Reading Side-Chain Changes in a Minibinder against a NIPSNAP Domain-Containing Protein

The surface covered here is mostly greasy. It centers on a strand of the target that is rich in leucine and leaves its backbone free to pair with a strand from a partner. Around that strand lie further leucines, a few aromatic rings, some small polar residues and an occasional positive charge. The target is the NIPSNAP domain-containing protein from Aeoliella mucimassa, and the binder is a minibinder of 91 residues.

Target sequence: MGVESGEGYLSAFLLLRVHHDEPCFASIDSQLLLAFAGMPKLQLPKQPSGVLELRTYHSHSESKARRKIEMFNDGEITVFQKSGFDTVLFGESLYGPGLPHLTYLLAADDMESNKANWNTFINHPEWKAMKDLPKYADTVTNIEKVYLAPTAFSEV

Starting binder sequence: MKELYAWFSVKSAEELEEAFSKIKEIVKEFFEDDDDDDDDEEEELEEMEEMFDEIQKELLKLLKRLEEKLKDEDEDKYEYHLAFSIKREDR

A model of the two together, with the target as the first chain:
């Protein structure tokens, strides 16, 4: 019979957060993401400066989450790249509250370039050809966005 | 307050261990002041390393279980991103 092992393994979820009860000025959160098949390796931005956009998509079922990941792998990642973004990483979170969810990181030269890239993306013919396919309907319920600016760390 | 975000692409428990070695070095450089060591700052950095060690220990257990369950499949089929969000408040 067909393979279901991947879903069983990938639905095992652990939220890993380490806290000290003592007066500690630091906290560390960690995540383990299963990389998307369409871009399994992390890619550094082509340019050292700019802005990064961290996006998290939530779905209301594992089935819907799988459809959205398929959408990324079957063309959406490529549309991001053709729209001017540096695509840094894509992955599905393996644990934690609010699952299922996926996370990806996009880079651009600055906020104006980021806005222009999004405009190109939403008007891209390949995106328009896929965005309304019935199999991808209602795959995302909530989108969280964080904009990150490069620091001295970003250049190491 | 300083915030550090870091991501590592890993395929195996061995690469996960390498990623933790790197993040510990990065954290020391990112949060270390130029001044002579304050005892509180050095202690805080060592506490952060202990926190990384605990996270590493638990994630290695998880990853080894995943690798064992996937042993009969193409092991190049699965890659992971290890993500950190690290906060430190200025003193």
């Amino acid at each position: 019979m067909g393979v279901e092992s991947g879903e069983g393994y990938l639905s095992a979820f652990l939220l890993l957060r380490v806290h000290h009860d003592e007066p500690c000025f630091a906290s560390i959160d960690s995540q383990l993401l299963l990389a998307f098949a369409g871009m399994p390796k992390l890619q550094l931005p082509k340019q050292p400066s700019g802005v990064l956009e961290l996006r998290t998509y939530h779905s209301h079922s594992e089935s819907k989450a799988r459809r959205k990941i398929e959408m990324f792998n079957d063309g959406e990642i490529t549309v991001f790249q053709k729209s001017g973004f540096d695509t840094v990483l894509f992955g599905e979170s393996l644990y934690g509250p609010g699952l299922p969810h996926l996370t990806y990181l996009l880079a651009a030269d600055d906020m104006e370039s980021n806005k222009a890239n999004w405009n190109t993306f939403i008007n891209h013919p390949e995106w328009k050809a896929m965005k309304d396919l019935p199999k991808y309907a209602d795959t995302v319920t909530n989108i969280e966005k964080v904009y990150l600016a490069p620091t001295a760390f970003s250049e190491v | 307050m300083k915030e550090l975000y870091a991501w590592f692409s890993v395929k195996s428990a061995e690469e996960l261990e390498e990623a933790f070695s790197k993040i510990k070095e990065i954290v020391k450089e990112f949060f270390e002041d130029d001044d002579d060591d304050d005892d509180d700052e050095e202690e805080e950095l060592e506490e952060m390393e202990e926190m990384f060690d605990e996270i590493q220990k638990e994630l290695l257990k998880l990853l080894k279980r995943l690798e064992e369950k996937l042993k009969d499949e193409d092991e190049d089929k699965y890659e992971y991103h290890l993500a950190f969000s690290i906060k430190r408040e200025d003193r």

In the starting model, the binder's second strand (residues 79 to 87) runs alongside the target strand from S27 to A35, pairing backbone to backbone. The binder's first strand (around residues 3 to 9) places Y5 and W7 near the target's L54, L89, L105 and L148. Its second helix lays M51, F52 and I55 against the target's I28.

Every structure and every verdict on binding below is a model's reasonable guess, computed and never measured. Each mutant is compared with the parent, meaning the best design so far, and replaces it only if predicted to bind better. When changes arrive together, their effects cannot be separated.

1. The L4V/E44Y mutant is set against the parent, and its predicted binding to the target is inferior. The parent stays as it was. Position 4 is on the first strand, where L4 has no steady partner; V4 reaches the target's L14. Position 44 is on the second helix, where E44 lies against the target's F25 and Y44 moves to A26. Elsewhere the binder's Y5, W7 and L62 each gain a contact, with the target's V146, F13 and L32, while Y80 loses L33. These contacts do not explain the poorer result, since more are gained than lost.

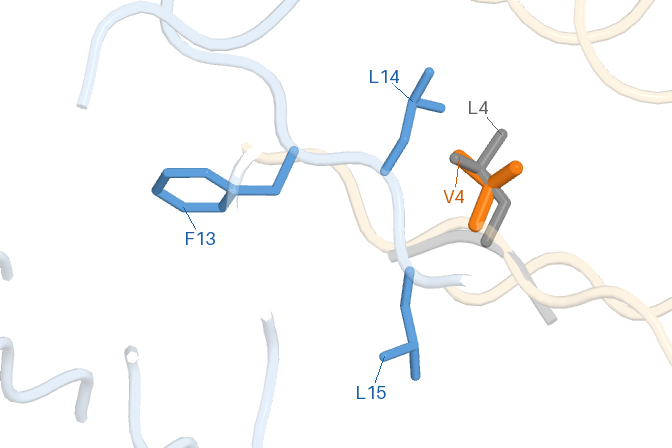
Close-up of L4V, with the old side chain in gray, the new one in orange and the target's F13, L14 and L15 in blue. Dashes in these pictures mark polar contacts in a single prediction; the text follows the consensus of the predictions, so the two can differ.

2. If the parent is edited by S9N/Y80W, it is expected to bind the target just as strongly. The parent is kept. S9, on the first strand, only grazes the target's P40, K41 and L42, whereas N9 rests against L42. Y80, on the second strand, sits among the target's L32, L33, L34 and L94; W80 keeps all of these but L33. A likely reason for the even result is that one large aromatic ring replaces another in a greasy setting.

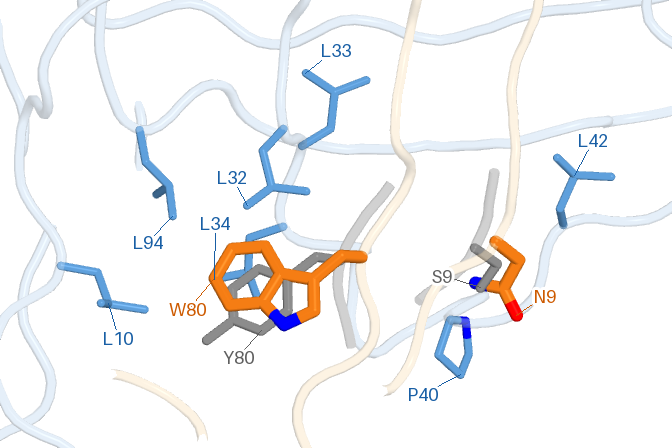
Close-up of Y80W and S9N, with the target's L32, L34, L42 and L94 among the residues drawn.

3. Carrying L82R/A83P, the complex with the target appears far less stable than the parent in the prediction. The parent is unchanged. Both positions are in the middle of the second strand: L82 touches the target's L32, and A83 pairs backbone to backbone with Q31. The model gives no trustworthy placement for R82 or P83, so their new contacts cannot be read. The chemistry offers a plausible inference: proline lacks the backbone N–H that strand pairing uses, and arginine brings a charge to a leucine. Which change does more harm is unknown.

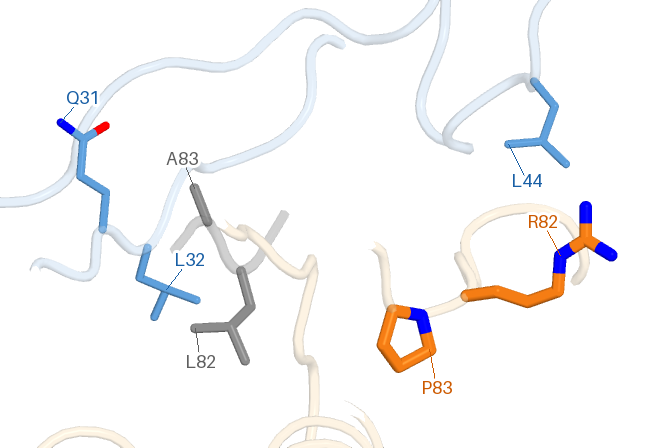
Close-up of L82R and A83P, with the target's Q31, L32 and L44.

4. If M51W/H81W/R91I is introduced, the predicted verdict for binding is impairment. The parent remains. H81, on the second strand, pairs with the target's L33 through its backbone, touches L33, A35, L42 and L89, and hydrogen-bonds through its side chain to the backbone of F90. W81 keeps the pairing and the contacts with L33 and L42 but loses the rest. On the second helix, W51 still meets I28, as M51 did. Near the end of the chain, R91 touches F25, while I91 finds nothing steady. The whole pose also shifts, and W7 and Y80 lose leucine contacts. The thinner set of contacts at position 81 may contribute, but three changes came together.

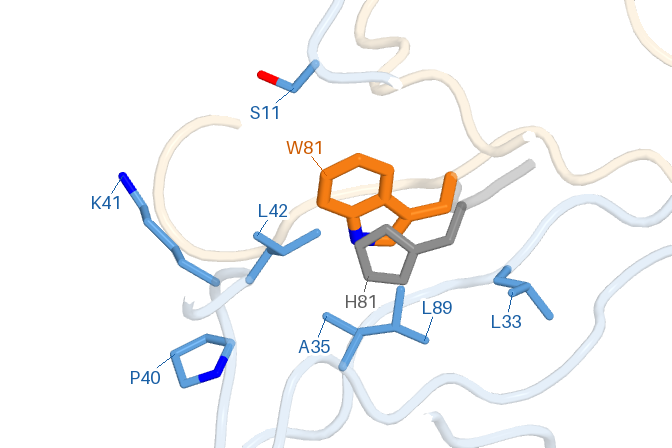
Close-up of H81W, with the target's L33, A35, L42 and L89 among the residues drawn.

5. The F30L/K87E mutant is set against the parent, and its binding is predicted to be inferior. The parent carries on. F30, on the first helix, touches the target's F153, and so does L30. K87, near the end of the second strand, pairs with S27 through its backbone, and E87 does the same. The pose shifts, with W7 gaining the target's F13, L62 gaining L32 and Y80 losing L33. With both local contacts preserved, the model's contacts leave the result unexplained.

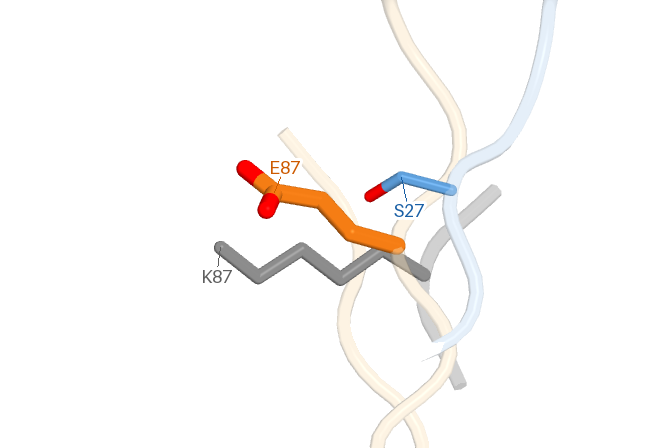
Close-up of K87E, with the target's S27.

6. If the parent is edited by Y5F/F8W/K87G, it is expected to bind the target much less strongly. The parent is retained. On the first strand, Y5 touches the target's L148 and F8 has no steady partner; on the second, K87 pairs with S27 through its backbone. The model cannot place the three new residues reliably, so there is no new interface to describe. One possible cause is glycine, which is more flexible than other residues and may loosen the paired strand, but no mutant tests it alone.

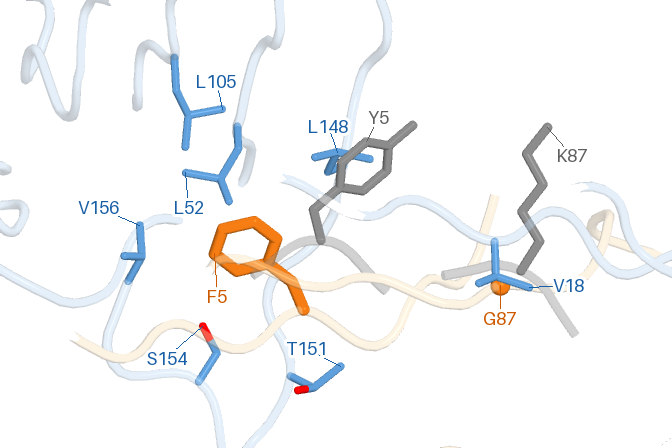
Close-up of Y5F and K87G, with the target's L105 and L148 among the residues drawn.

7. Carrying S9P/L59H/H81Y, the complex with the target appears more stable than the parent in the prediction. All three changes are carried forward in a new parent. L59, on the second helix, has no steady partner, but H59 hydrogen-bonds to the target's S30 and touches S30, Q31 and L32. Y81 keeps H81's backbone pairing with L33 and its contacts with L33, A35, L42 and L89, while its side-chain hydrogen bond moves from the backbone of F90 to that of L42. P9 only brushes L42. The pose shifts: L62 and L63 now reach L32, and Y80 gives up L32 and L33. A polar histidine beside a polar serine is a plausible contributor, though the three changes are not separated.

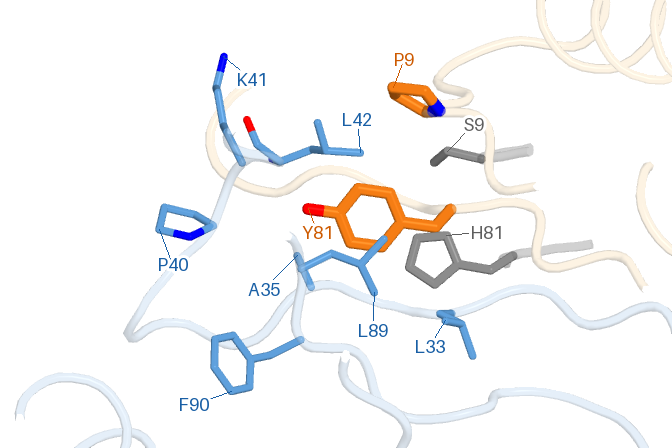
Close-up of H81Y and S9P, with the target's L33, A35, L42 and L89 among the residues drawn.

8. If P9A/E44D/F52L is introduced, the predicted verdict for binding is no change. The parent stays. A9 has only glancing contact with the target's Y9, S11 and L42, much as P9 had with L42. E44 skims C24 and F25, and the shorter D44 reaches neither. L52 still meets I28, as F52 did. Elsewhere, the binder's E3 forms a salt bridge with the target's R17 and Y5 pairs with L15 through its backbone, while W7, H59 and Y80 each lose a leucine. The gains and losses may offset one another.

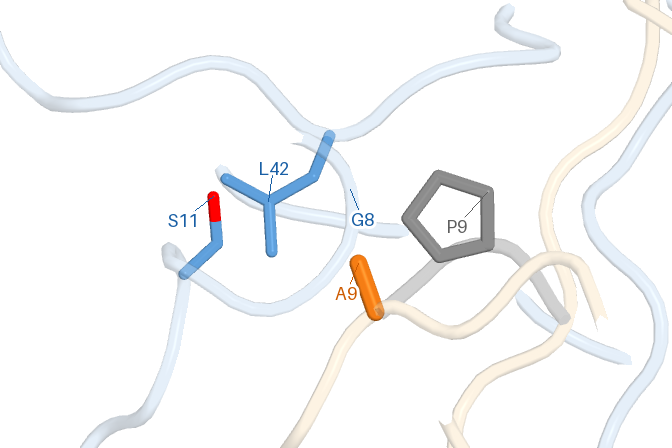
Close-up of P9A, with the target's G8, S11 and L42.

9. The L4W/Y80E mutant is set against the parent, and its predicted binding is far inferior. The parent is not replaced. W4 gains the target's F153, where L4 had no steady partner. Y80 rests on L34 and L94, but E80 only skims S11, L33 and L34. The pose shifts, and I55, H59 and Y78 lose contacts with S30, Q31 and P40. The likeliest reason is that a negative charge is poorly suited to a cluster of leucines, although W4 cannot be ruled out.

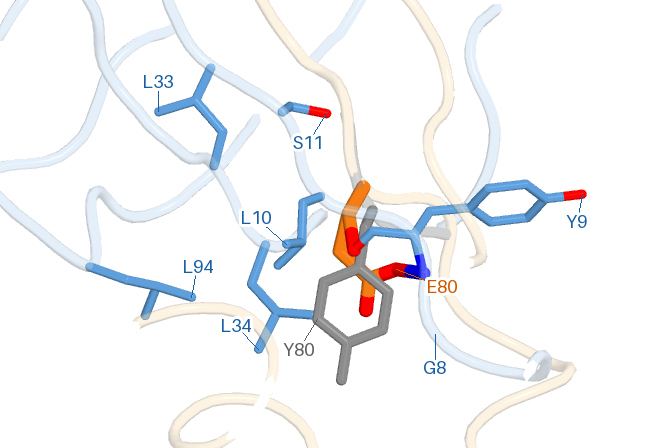
Close-up of Y80E, with the target's S11, L33, L34 and L94 among the residues drawn.

10. If the parent is edited by W7I/I55Q, it is expected to bind the target more strongly. Both changes join the parent. W7, on the first strand, spans the target's L54, L89, L105 and L148, while the smaller I7 keeps only L89. On the second helix, I55 merely touches S30, whereas the side chain of Q55 hydrogen-bonds to S30 and to the backbone of I28 and S30. Nearby, M48 gains I28, while A83 loses L33 and F84 loses I28. Glutamine's polar side chain seems a better match for this spot, which may outweigh the contacts lost at position 7.

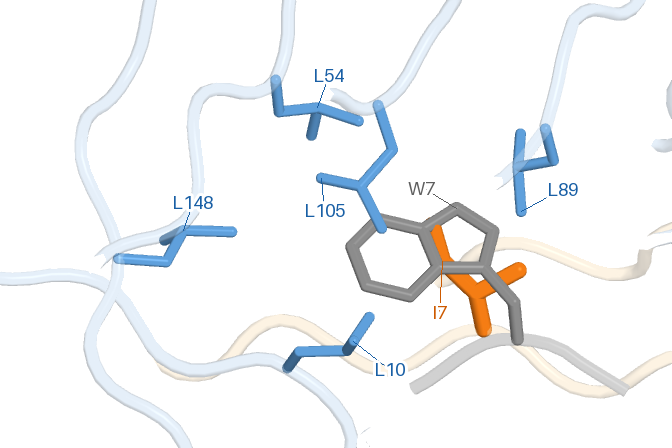
Close-up of W7I, with the target's L54, L89, L105 and L148 among the residues drawn.

11. Carrying Y5R/E44M, the complex with the target appears as stable as the parent in the prediction. The parent is kept. Y5 touches the target's L54, V146 and L148, and R5 holds on to the two leucines. E44 hydrogen-bonds through its side chain to the backbone of C24 and F25; M44 gives that up and meets A26 instead. V27, F31 and M48 all lose F25, though M48 gains A26. Arginine's long carbon chain can still lie against leucines, which may be why position 5 tolerates it here.

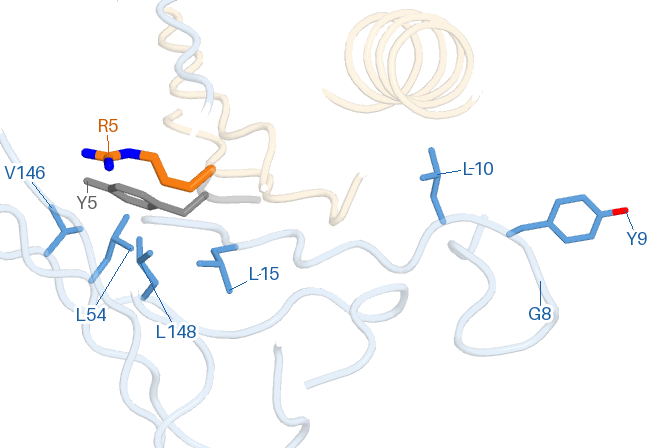
Close-up of Y5R, with the target's L54, V146 and L148 among the residues drawn.

12. If E41Q/E79A is introduced, the predicted verdict for binding is no change. The parent is unaltered. Neither E41 nor Q41 has a steady partner. E79, at the start of the second strand, does much more: its backbone pairs with the target's A35 and P40, it touches K41, and its side chain hydrogen-bonds to the backbone of L42. A79 keeps only the pairing with A35. The contacts do not show why so visible a loss costs nothing in the prediction.

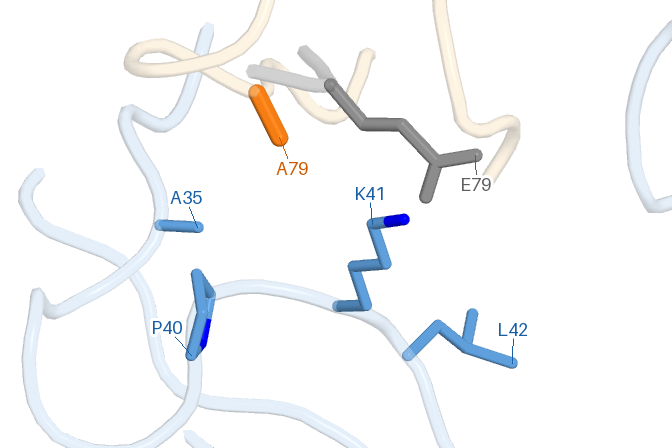
Close-up of E79A, with the target's A35, P40, K41 and L42.

13. The M1S/A83V mutant is set against the parent, and its binding is predicted to be superior. Both changes are carried forward. V83 keeps A83's backbone pairing with the target's Q31 and adds side-chain contact with Q31 and L33. At the loose start of the chain, M1 skims A26 and S1 skims H20 and C24. F8, P9 and L70 gain A12, S11 and L34, while V27 and F31 lose F25. Valine's larger greasy side chain probably helps beside L33, though M1S came with it.

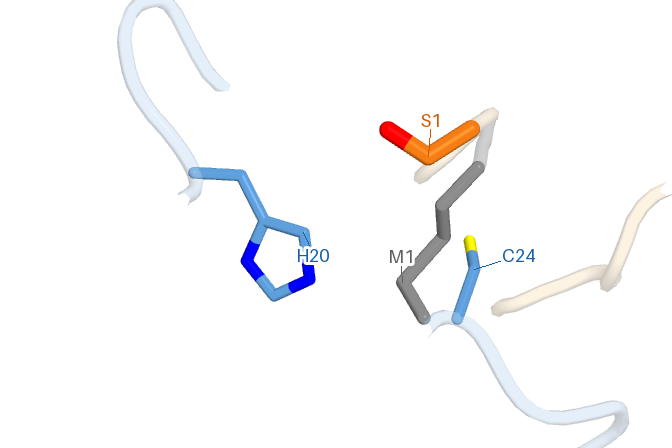
Close-up of M1S, with the target's H20 and C24.

14. If the parent is edited by E50K/L62I, it is expected to bind the target just as strongly. The parent stays in place. Position 50, on the second helix, has no steady partner with either residue. L62, further along that helix, touches the target's L32 and Y95; I62 keeps Y95 and trades L32 for L94. Elsewhere, K22 gains a side-chain hydrogen bond to the backbone of L10, while I7 loses L89 and L70 loses L34. Leucine and isoleucine are alike in size and greasiness, which fits the even result.

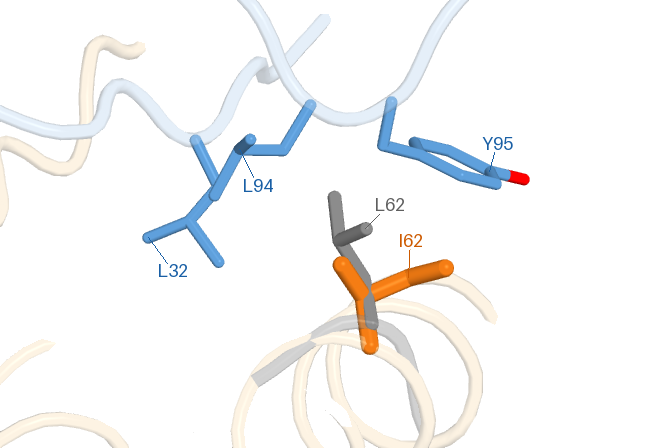
Close-up of L62I, with the target's L32, L94 and Y95.

15. Carrying M48V/I86V, the complex with the target appears less stable than the parent in the prediction. The parent holds. M48 on the second helix and I86 on the second strand both touch the target's I28, and so do their replacements. Around them, I7 loses L89, F30 loses L16 and F52 loses I28, while Y80 gains L94 and F84 gains I28. Both new side chains are smaller, so they may fill the space around I28 less well.

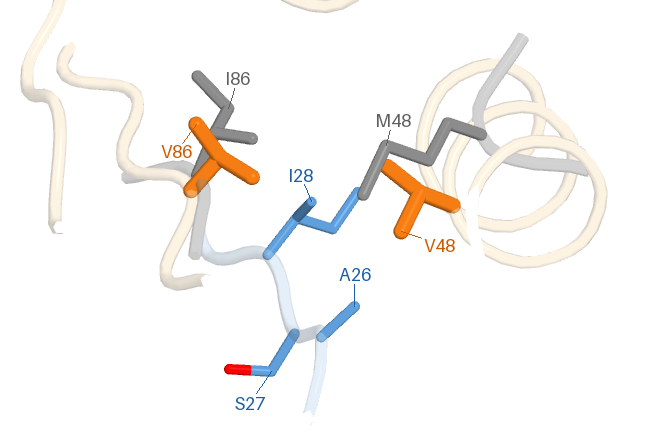
Close-up of I86V and M48V, with the target's A26, S27 and I28.

16. If F8M/F20L is introduced, the predicted verdict for binding is severe impairment. The parent is again retained. M8, on the first strand, touches the target's L10 and A12 just as F8 does. F20, on the first helix, skims S30, and L20 does not reach it. I7 loses L89, F30 loses L16, and Q55 loses its hydrogen bond to the backbone of S30. Two aromatic rings are gone, but these modest contact changes do not fully account for so large a drop.

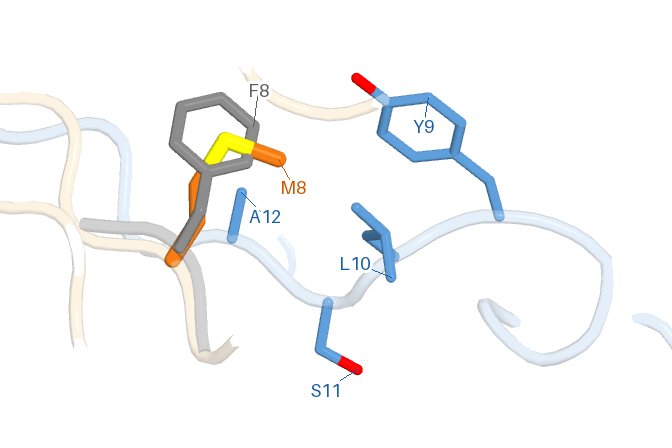
Close-up of F8M, with the target's L10, S11 and A12 among the residues drawn.

The overall best is therefore mutant 13, which carries M1S, W7I, S9P, I55Q, L59H, H81Y and A83V. Its predicted binding is far better than that of the starting design.

Final binder sequence: SKELYAIFPVKSAEELEEAFSKIKEIVKEFFEDDDDDDDDEEEELEEMEEMFDEQQKEHLKLLKRLEEKLKDEDEDKYEYYLVFSIKREDR

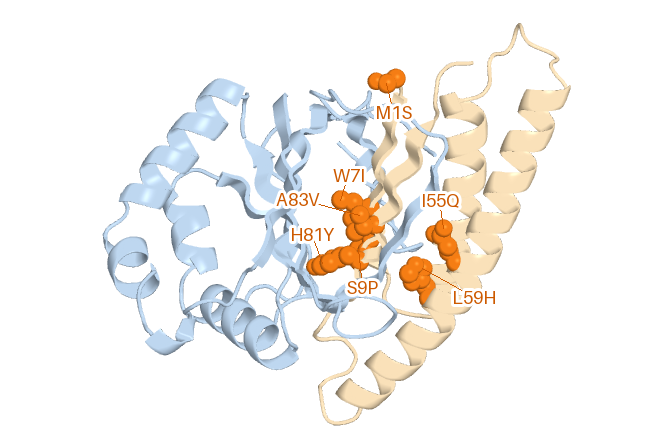
The whole final complex, with the target in pale blue, the binder in pale orange and the side chains that differ from the start as orange spheres.

What this target wants, as far as the predictions go, is first a well-formed strand beside its own. Binder positions 79, 81, 83, 85 and 87 pair with the target's A35, L33, Q31, D29 and S27. Along this strand the predictions favor tyrosine at 81 and valine at 83, and a large aromatic at 80, where tyrosine and tryptophan come out even. Avoid glutamate at 80, the pair of arginine at 82 with proline at 83, and, more tentatively, glycine or glutamate at 87.

The second helix needs two kinds of side chain. Near I28 and L32 it wants greasy ones, such as M48, M51, F52, L62 and L63; trimming 48 together with 86 is predicted to hurt. Near S30 it wants polar ones that can hydrogen-bond, and Q55 and H59 fit that role, although each arrived with other changes.

On the first strand, isoleucine at 7 and phenylalanine at 8 are the safer choices, with F20 kept behind them. The final model also shows E3 in a salt bridge with R17. Positions 9, 41, 44, 50 and 79 each accept at least one substitution at no predicted cost, so they are places to adjust other properties.